Student: Which surface of the target does this nanobody cover?

Tutor: A mostly helical face of a Streptomyces nucleic acid-binding protein, with many charged side chains and some hydrophobic ones. All structures and effects on binding here are a model's predictions, presumably reasonable but not measured.

Student: The target is: MATTYDFPSDLRAGQEELHQVRAELSALLKRLPWSVAPLDGFSDTEGWRPVERPASPGWTEDEQAEVEKLRRREHELAVFVTGHRFWAEVEAGERVEARMRLKHEPPPEP

The starting nanobody is: QVQLQESGGGLVQAGGSLRLSCAASERTSSIYRMGWFRQGPGKEREFAAAIFWKGGSTYYADSVKGRFTISRDNDKNTVYLQMNSLKPDDTAVYYCAAADLYSPPDFFGPKGFNYWGQGTQVTVSS

Here is the predicted structure of the unmutated complex.
Amino acid sequence: MATTYDFPSDLRAGQEELHQVRAELSALLKRLPWSVAPLDGFSDTEGWRPVERPASPGWTEDEQAEVEKLRRREHELAVFVTGHRFWAEVEAGERVEARMRLKHEPPPEP
Amino acid sequence: QVQLQESGGGLVQAGGSLRLSCAASERTSSIYRMGWFRQGPGKEREFAAAIFWKGGSTYYADSVKGRFTISRDNDKNTVYLQMNSLKPDDTAVYYCAAADLYSPPDFFGPKGFNYWGQGTQVTVSS
Repeated sequence: MATTYDFPSDLRAGQEELHQVRAELSALLKRLPWSVAPLDGFSDTEGWRPVERPASPGWTEDEQAEVEKLRRREHELAVFVTGHRFWAEVEAGERVEARMRLKHEPPPEP
Repeated sequence: QVQLQESGGGLVQAGGSLRLSCAASERTSSIYRMGWFRQGPGKEREFAAAIFWKGGSTYYADSVKGRFTISRDNDKNTVYLQMNSLKPDDTAVYYCAAADLYSPPDFFGPKGFNYWGQGTQVTVSS
């Protein structure tokens, strides 16, 4: 029979915010140039493996600050979720499944 | 800087209904939760309900679950608390609150919310 977990409300809330912060961070990183620092492009098609690297304008100070803010929050929420006292109440052999069930409890809107 | 303004409080008979509103001063991409707290006479401020702004999930204190409904209107930048089946014990000042990325993960305590309205009185008579 499938085990049903009664996750505490604060653990559910922490997981939901963690998911949303991760989604925002991922979306932001996809919009940003591939490097933080400005870098010239490079192309070497004559070597053993051709290498091509586009130029990058780097990130602005505001962009860097926004990523830092989201990473700080992601870390804080990850610590809150993984360090929650609820996990000590779950049988050791079931903790991986319980963590997976928490991650799939009502997802934030896509 | 976010400013919150509550409205809709008042006097109502037991069994009646009220709808509270909380308007935020501007659209805020950094707000992650909004909610309602209440403080009855001689009591500490306590959590009533919260809504996650980006995901829409709702959370309620056990004392109001099934009677209160929190909702939002993204177009008006407004959160509502529909209060049904009101009891004299629901008499309190109701405060709107909001949390951003700097708010601690105390999701149902006042320490977890950085922004507060001034409160609106709800009085439920016998």

Numbering is sequential along each chain, not by an antibody scheme. What does the binder replacement R33A do?

Tutor: Computed binding goes down sharply. In CDR1, Arg33 forms a salt bridge with the target's Glu17, despite lying near the target's like-charged Arg73. Alanine leaves no reliable pose, suggesting that this bridge anchors the binder.

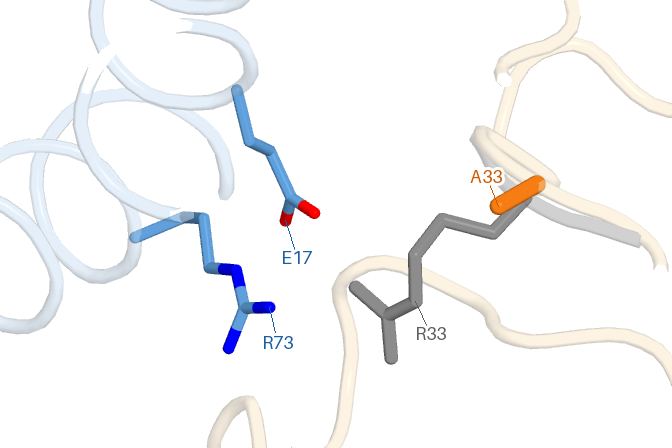
R33A overlaid on the earlier pose near Glu17 and Arg73, with the old side chain gray, the new one orange and target residues blue. In every panel, a dashed line is a polar contact in that particular model; the text follows the consensus of the predictions, so the two can differ.

Student: What about T58P in CDR2?

Tutor: It is predicted to bind worse. Thr58 has no stable contact with the target, yet with proline the pose becomes uncertain. Contacts don't explain this; proline may distort the backbone.

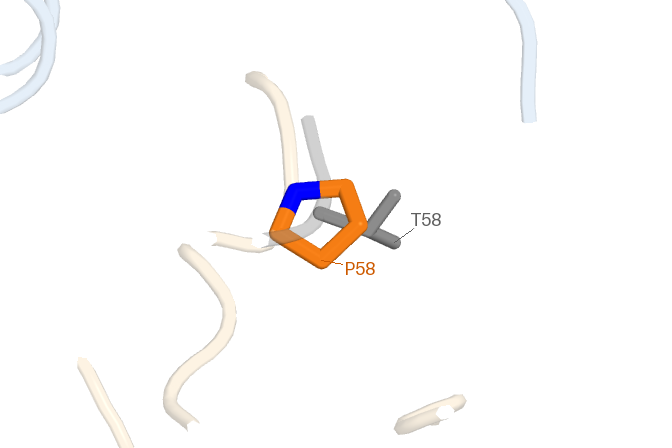
T58P, with no target residue close enough to draw.

Student: And G56D, in the same loop?

Tutor: Computed binding stays about level. Neither glycine nor aspartate holds a contact with the target, and the starting design remains the current lead.

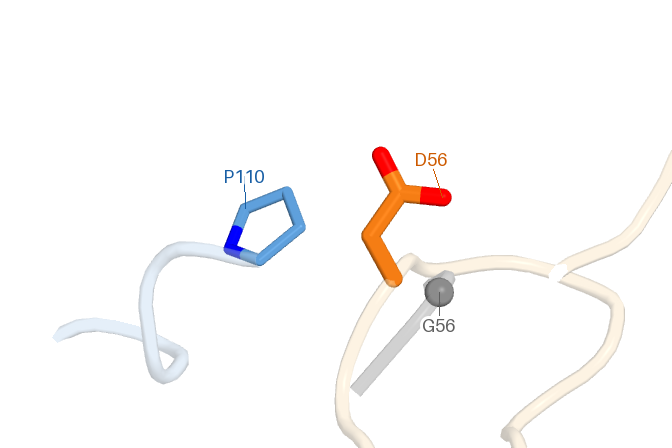
G56D with the target's Pro110.

Student: The next round pairs G55S with P105L.

Tutor: The pair outperforms in silico and becomes the current lead. Gly55 only grazes the target's Glu16 and Gln20, whereas serine hydrogen-bonds to both. In CDR3, Pro105 rests against the target's Glu76 and Phe80, and leucine also reaches Arg73 and Leu77. Either the new hydrogen bonds or the fuller hydrophobic packing could be responsible.

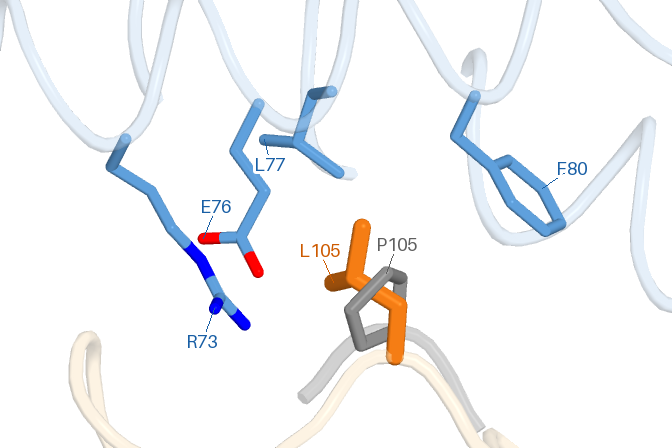
P105L with the target's Arg73, Glu76, Leu77 and Phe80.

Student: How does Y32D in CDR1 fare?

Tutor: It is expected to hurt. Tyr32 lies against the target's Glu17, Gln20 and Val21 and hydrogen-bonds to Glu24. Aspartate trades these for a salt bridge to the target's Arg73, but sits near the negative Glu17, which loses its bridge to the binder's Arg33. That looks like a poor exchange.

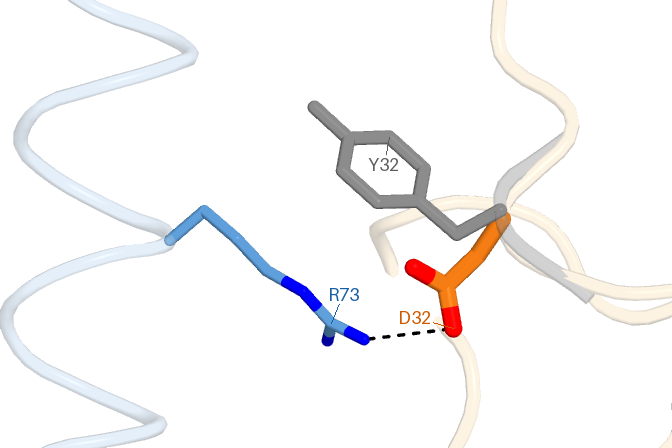
Y32D near the target's Arg73, with the old binder overlaid on the new pose.

Student: What of F52M with L105I?

Tutor: The score is essentially unchanged, so the current lead stays. In CDR2, methionine covers the target's Ala13, Glu16 and Glu17 just as phenylalanine does. Ile105 keeps the target's Arg73, Leu77 and Phe80 but lets go of Glu76. Both positions seem to tolerate another hydrophobic shape.

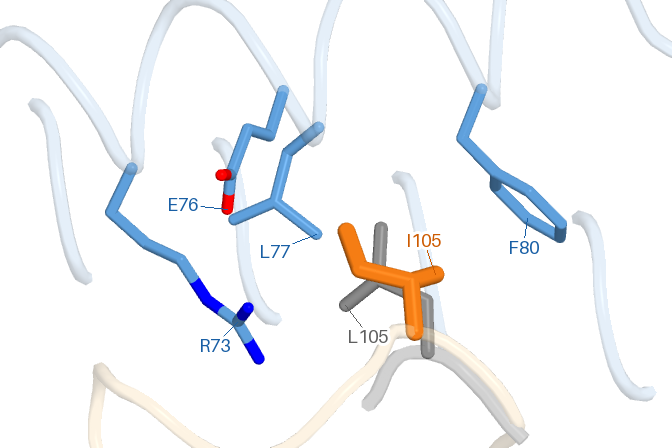
L105I with the target's Arg73, Glu76, Leu77 and Phe80.

Student: And Y32L?

Tutor: Computed binding goes up, making this the current lead. Leucine keeps tyrosine's packing on the target's Glu17 and Gln20, though not its contacts with Val21 and Glu24. The backbones of the binder's Ile31 and Lys54 now hydrogen-bond to Gln20, while Ser55 stops doing so. Perhaps a smaller, uncharged side chain lets both loops settle around that glutamine.

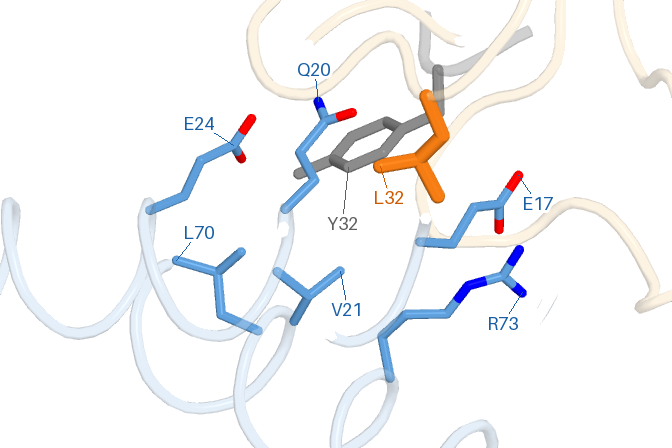
Y32L with the target's Glu17, Gln20, Val21, Glu24, Leu70 and Arg73.

Student: What happens with L32H plus S103W?

Tutor: That design is far inferior by the score. Histidine still packs against the target's Glu17 and Gln20 and adds hydrogen bonds to both. In CDR3, tryptophan keeps serine's backbone bond to the target's Arg73. However, the binder's Ile31 and Lys54 lose their bonds to Gln20, which may matter. Neither replacement can be blamed alone.

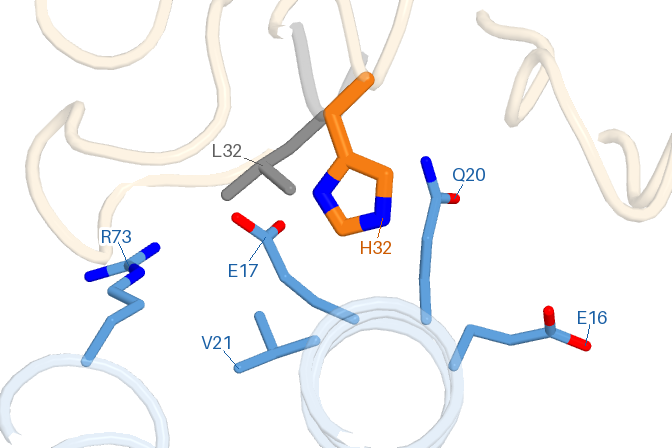
L32H with the target's Glu16, Glu17, Gln20, Val21 and Arg73.

Student: How about Y59L in CDR2?

Tutor: It is predicted to bind much worse. Tyr59 rests on the target's Ser9 and hydrogen-bonds to Glu16, while leucine merely brushes Ala13. The binder's Ile31 also releases the target's Gln20. Leucine probably lacks the reach of the aromatic side chain.

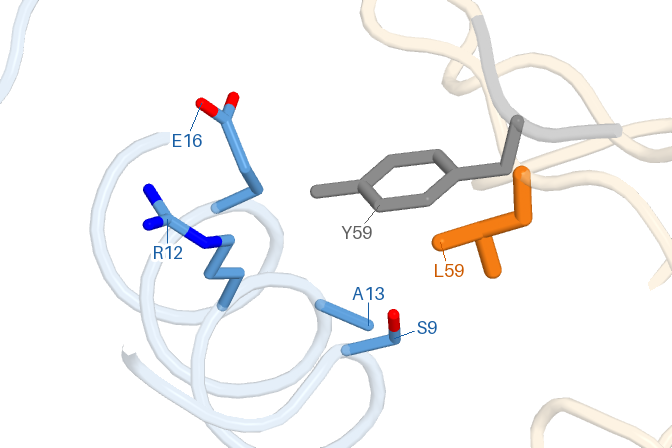
Y59L with the target's Ser9, Arg12, Ala13 and Glu16.

Student: And K54R together with S55F?

Tutor: They perform about like the current lead in silico and are not kept. Arginine repeats lysine's contacts with the target's Gln20 and Ala23. Phenylalanine swaps serine's hydrogen bond to the target's Glu16 for packing on Glu16, His19, Gln20 and Pro107. The binder's Tyr59 also loses its bond to Glu16, so gains and losses may cancel.

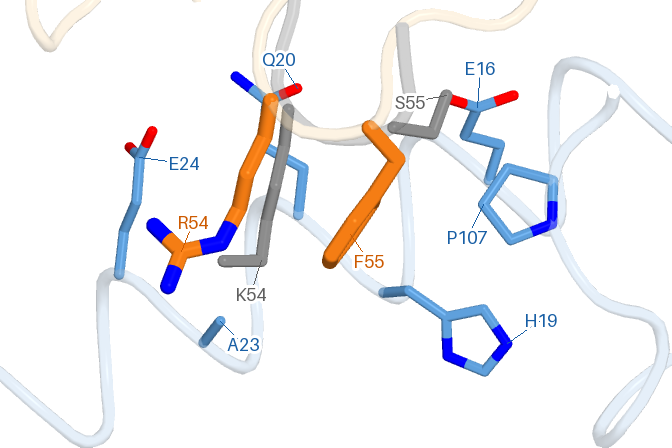
S55F and K54R with the target's Glu16, His19, Gln20, Ala23, Glu24 and Pro107.

Student: What does R33A do alongside L101P?

Tutor: Computed binding goes down steeply, and no dependable pose emerges. Arg33 normally bridges to the target's Glu17, while Leu101 in CDR3 lies against the target's Lys69, Leu70 and Arg73, with a backbone bond to Arg73. Since R33A was already damaging in the starting design, proline's share is unknown.

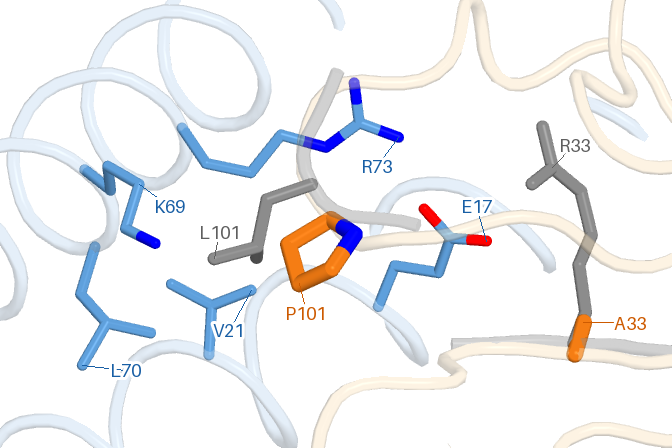
L101P and R33A overlaid on the earlier pose, with the target's Glu17, Val21, Lys69, Leu70 and Arg73.

Student: What about S30W in CDR1?

Tutor: It underperforms in silico. Serine hydrogen-bonds to the target's Glu24; tryptophan leans on Glu66 instead. The binder's Lys54 gains a salt bridge to Glu24, but both backbone bonds to the target's Gln20 disappear, suggesting that the bulky ring displaces the loops.

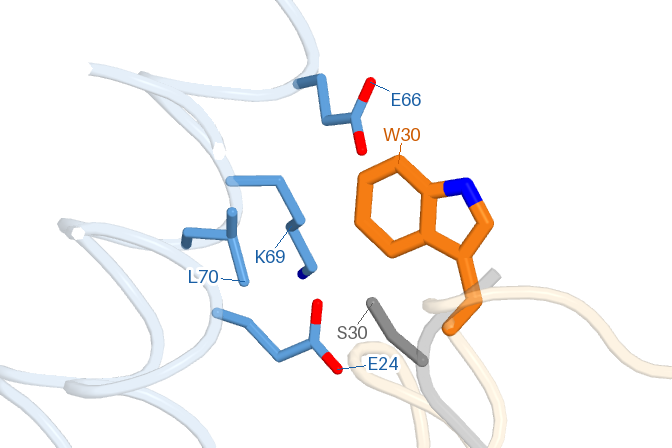
S30W with the target's Glu24, Glu66, Lys69 and Leu70.

Student: And Y59L combined with F107L?

Tutor: This is expected to hurt badly. In CDR3, Phe107 spans the target's Asp10, Ala13, Gly14, Glu17 and Phe80, whereas leucine retains only Asp10 and Ala13. Leu59 loses tyrosine's bond to the target's Glu16 and hardly reaches Ser9, and the binder shifts position. Y59L alone is very costly, so the effect of F107L remains unclear.

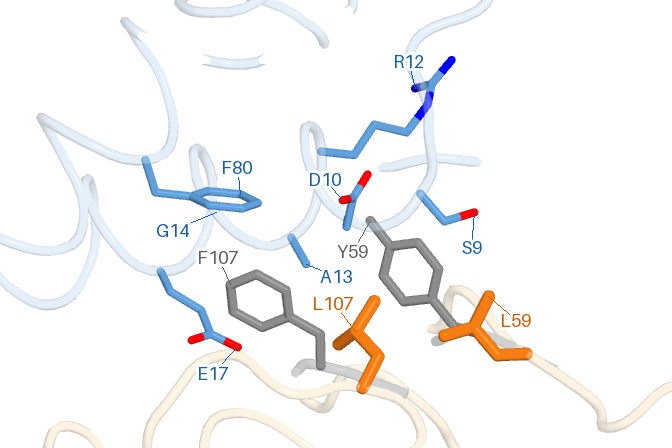
F107L and Y59L with the target's Ser9, Asp10, Arg12, Ala13, Gly14, Glu17 and Phe80.

Student: How does F107W compare with the current lead?

Tutor: It is inferior by the score. Tryptophan keeps most of phenylalanine's packing, adds the target's Leu77, and hydrogen-bonds to Glu17 instead of packing on it. Yet the binder's Ile31, Leu32 and Lys54 lose contacts with the target's Gln20. The larger ring may nudge the binder out of place.

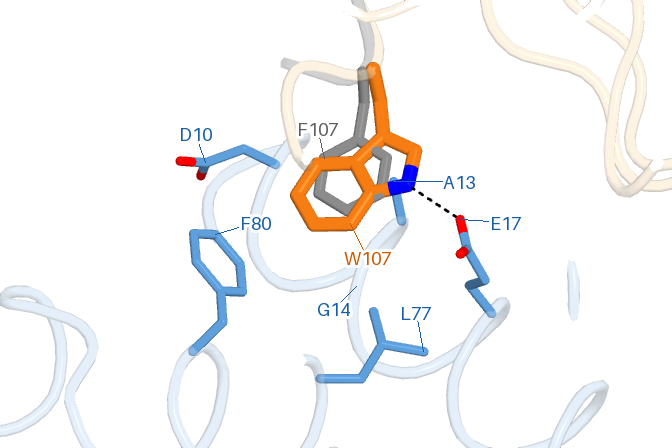
F107W with the target's Asp10, Ala13, Gly14, Glu17, Leu77 and Phe80.

Student: What comes of S29D with S57F?

Tutor: The pair is predicted to bind better and becomes the current lead. In CDR1, Ser29 just skims the target's Glu66; aspartate sits near that like charge but forms a salt bridge with Lys69. In CDR2, phenylalanine replaces serine's hydrogen bond to the target's Glu16 with packing on Arg12, Glu16, Pro107 and Pro108. Aromatic rings suit proline surfaces, though either replacement could supply the gain. The binder's Tyr59 also drops its bond to Glu16, so that bond appears dispensable.

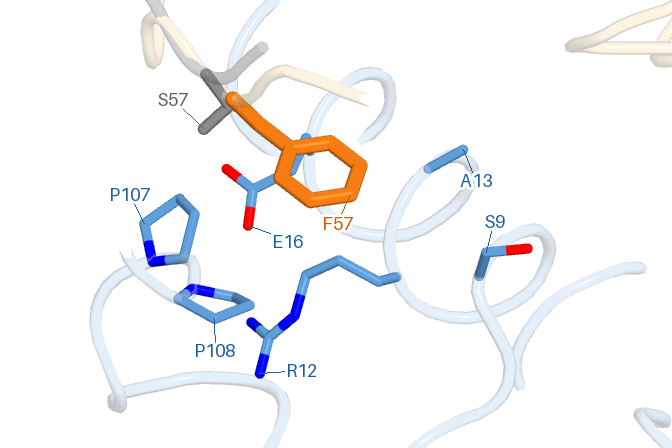
S57F with the target's Ser9, Arg12, Ala13, Glu16, Pro107 and Pro108.

Student: And L32I with L101S?

Tutor: That variant underperforms by a wide margin in silico. Leu32 now touches the target's Glu17, Gln20, Val21 and Arg73, but isoleucine keeps only Glu17. Ser101 gives up leucine's packing on the target's Leu70 and Arg73 and its backbone bond. The binder's Asp29, Ser30 and Ile31 lose their polar links too. Lost hydrophobic contact is a plausible cause, at either position or both.

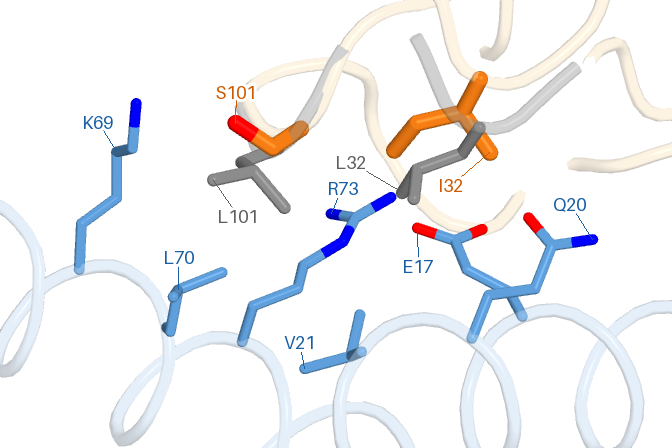
L32I and L101S with the target's Glu17, Gln20, Val21, Lys69, Leu70 and Arg73.

Student: Which design is best overall?

Tutor: The one carrying S29D, Y32L, G55S, S57F and P105L, which is predicted to bind far better than the start, with a confidently modelled interface.

Its sequence is: QVQLQESGGGLVQAGGSLRLSCAASERTDSILRMGWFRQGPGKEREFAAAIFWKSGFTYYADSVKGRFTISRDNDKNTVYLQMNSLKPDDTAVYYCAAADLYSPLDFFGPKGFNYWGQGTQVTVSS

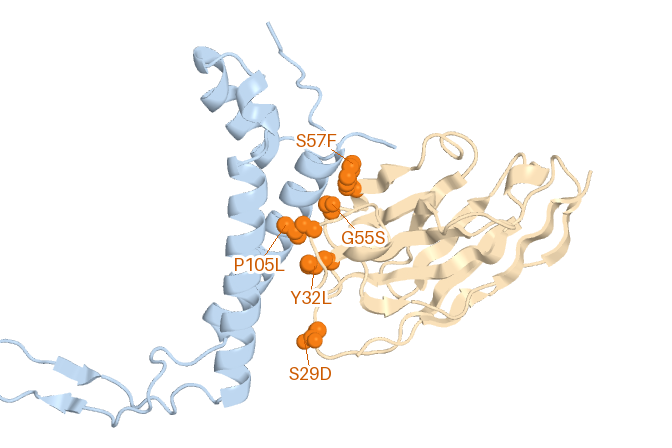
The whole final complex, with the target pale blue, the binder pale orange and side chains that differ from the start as orange spheres.

Student: So what does this target want from a binder?

Tutor: The predictions favor Arg33 opposite the target's Glu17, the ring of Tyr59 by its Ser9, and Phe107 across its Ala13, Gly14 and Phe80. They favor leucine at binder position 32 and a small polar residue at 30, with the loops' backbones bonded to the target's Gln20.

With less certainty, because these changed in pairs, they favor hydrophobic side chains at binder positions 52, 101 and 105, an aromatic at 57 against the target's prolines, aspartate at 29 facing its Lys69, and serine at 55 by its Glu16.

They argue against removing Arg33, and against aspartate at 32, proline at 58, leucine at 59 and tryptophan at 30 or 107. Extra local contacts seem a poor bargain when they cost the binder its hold on the target's Glu17 or Gln20.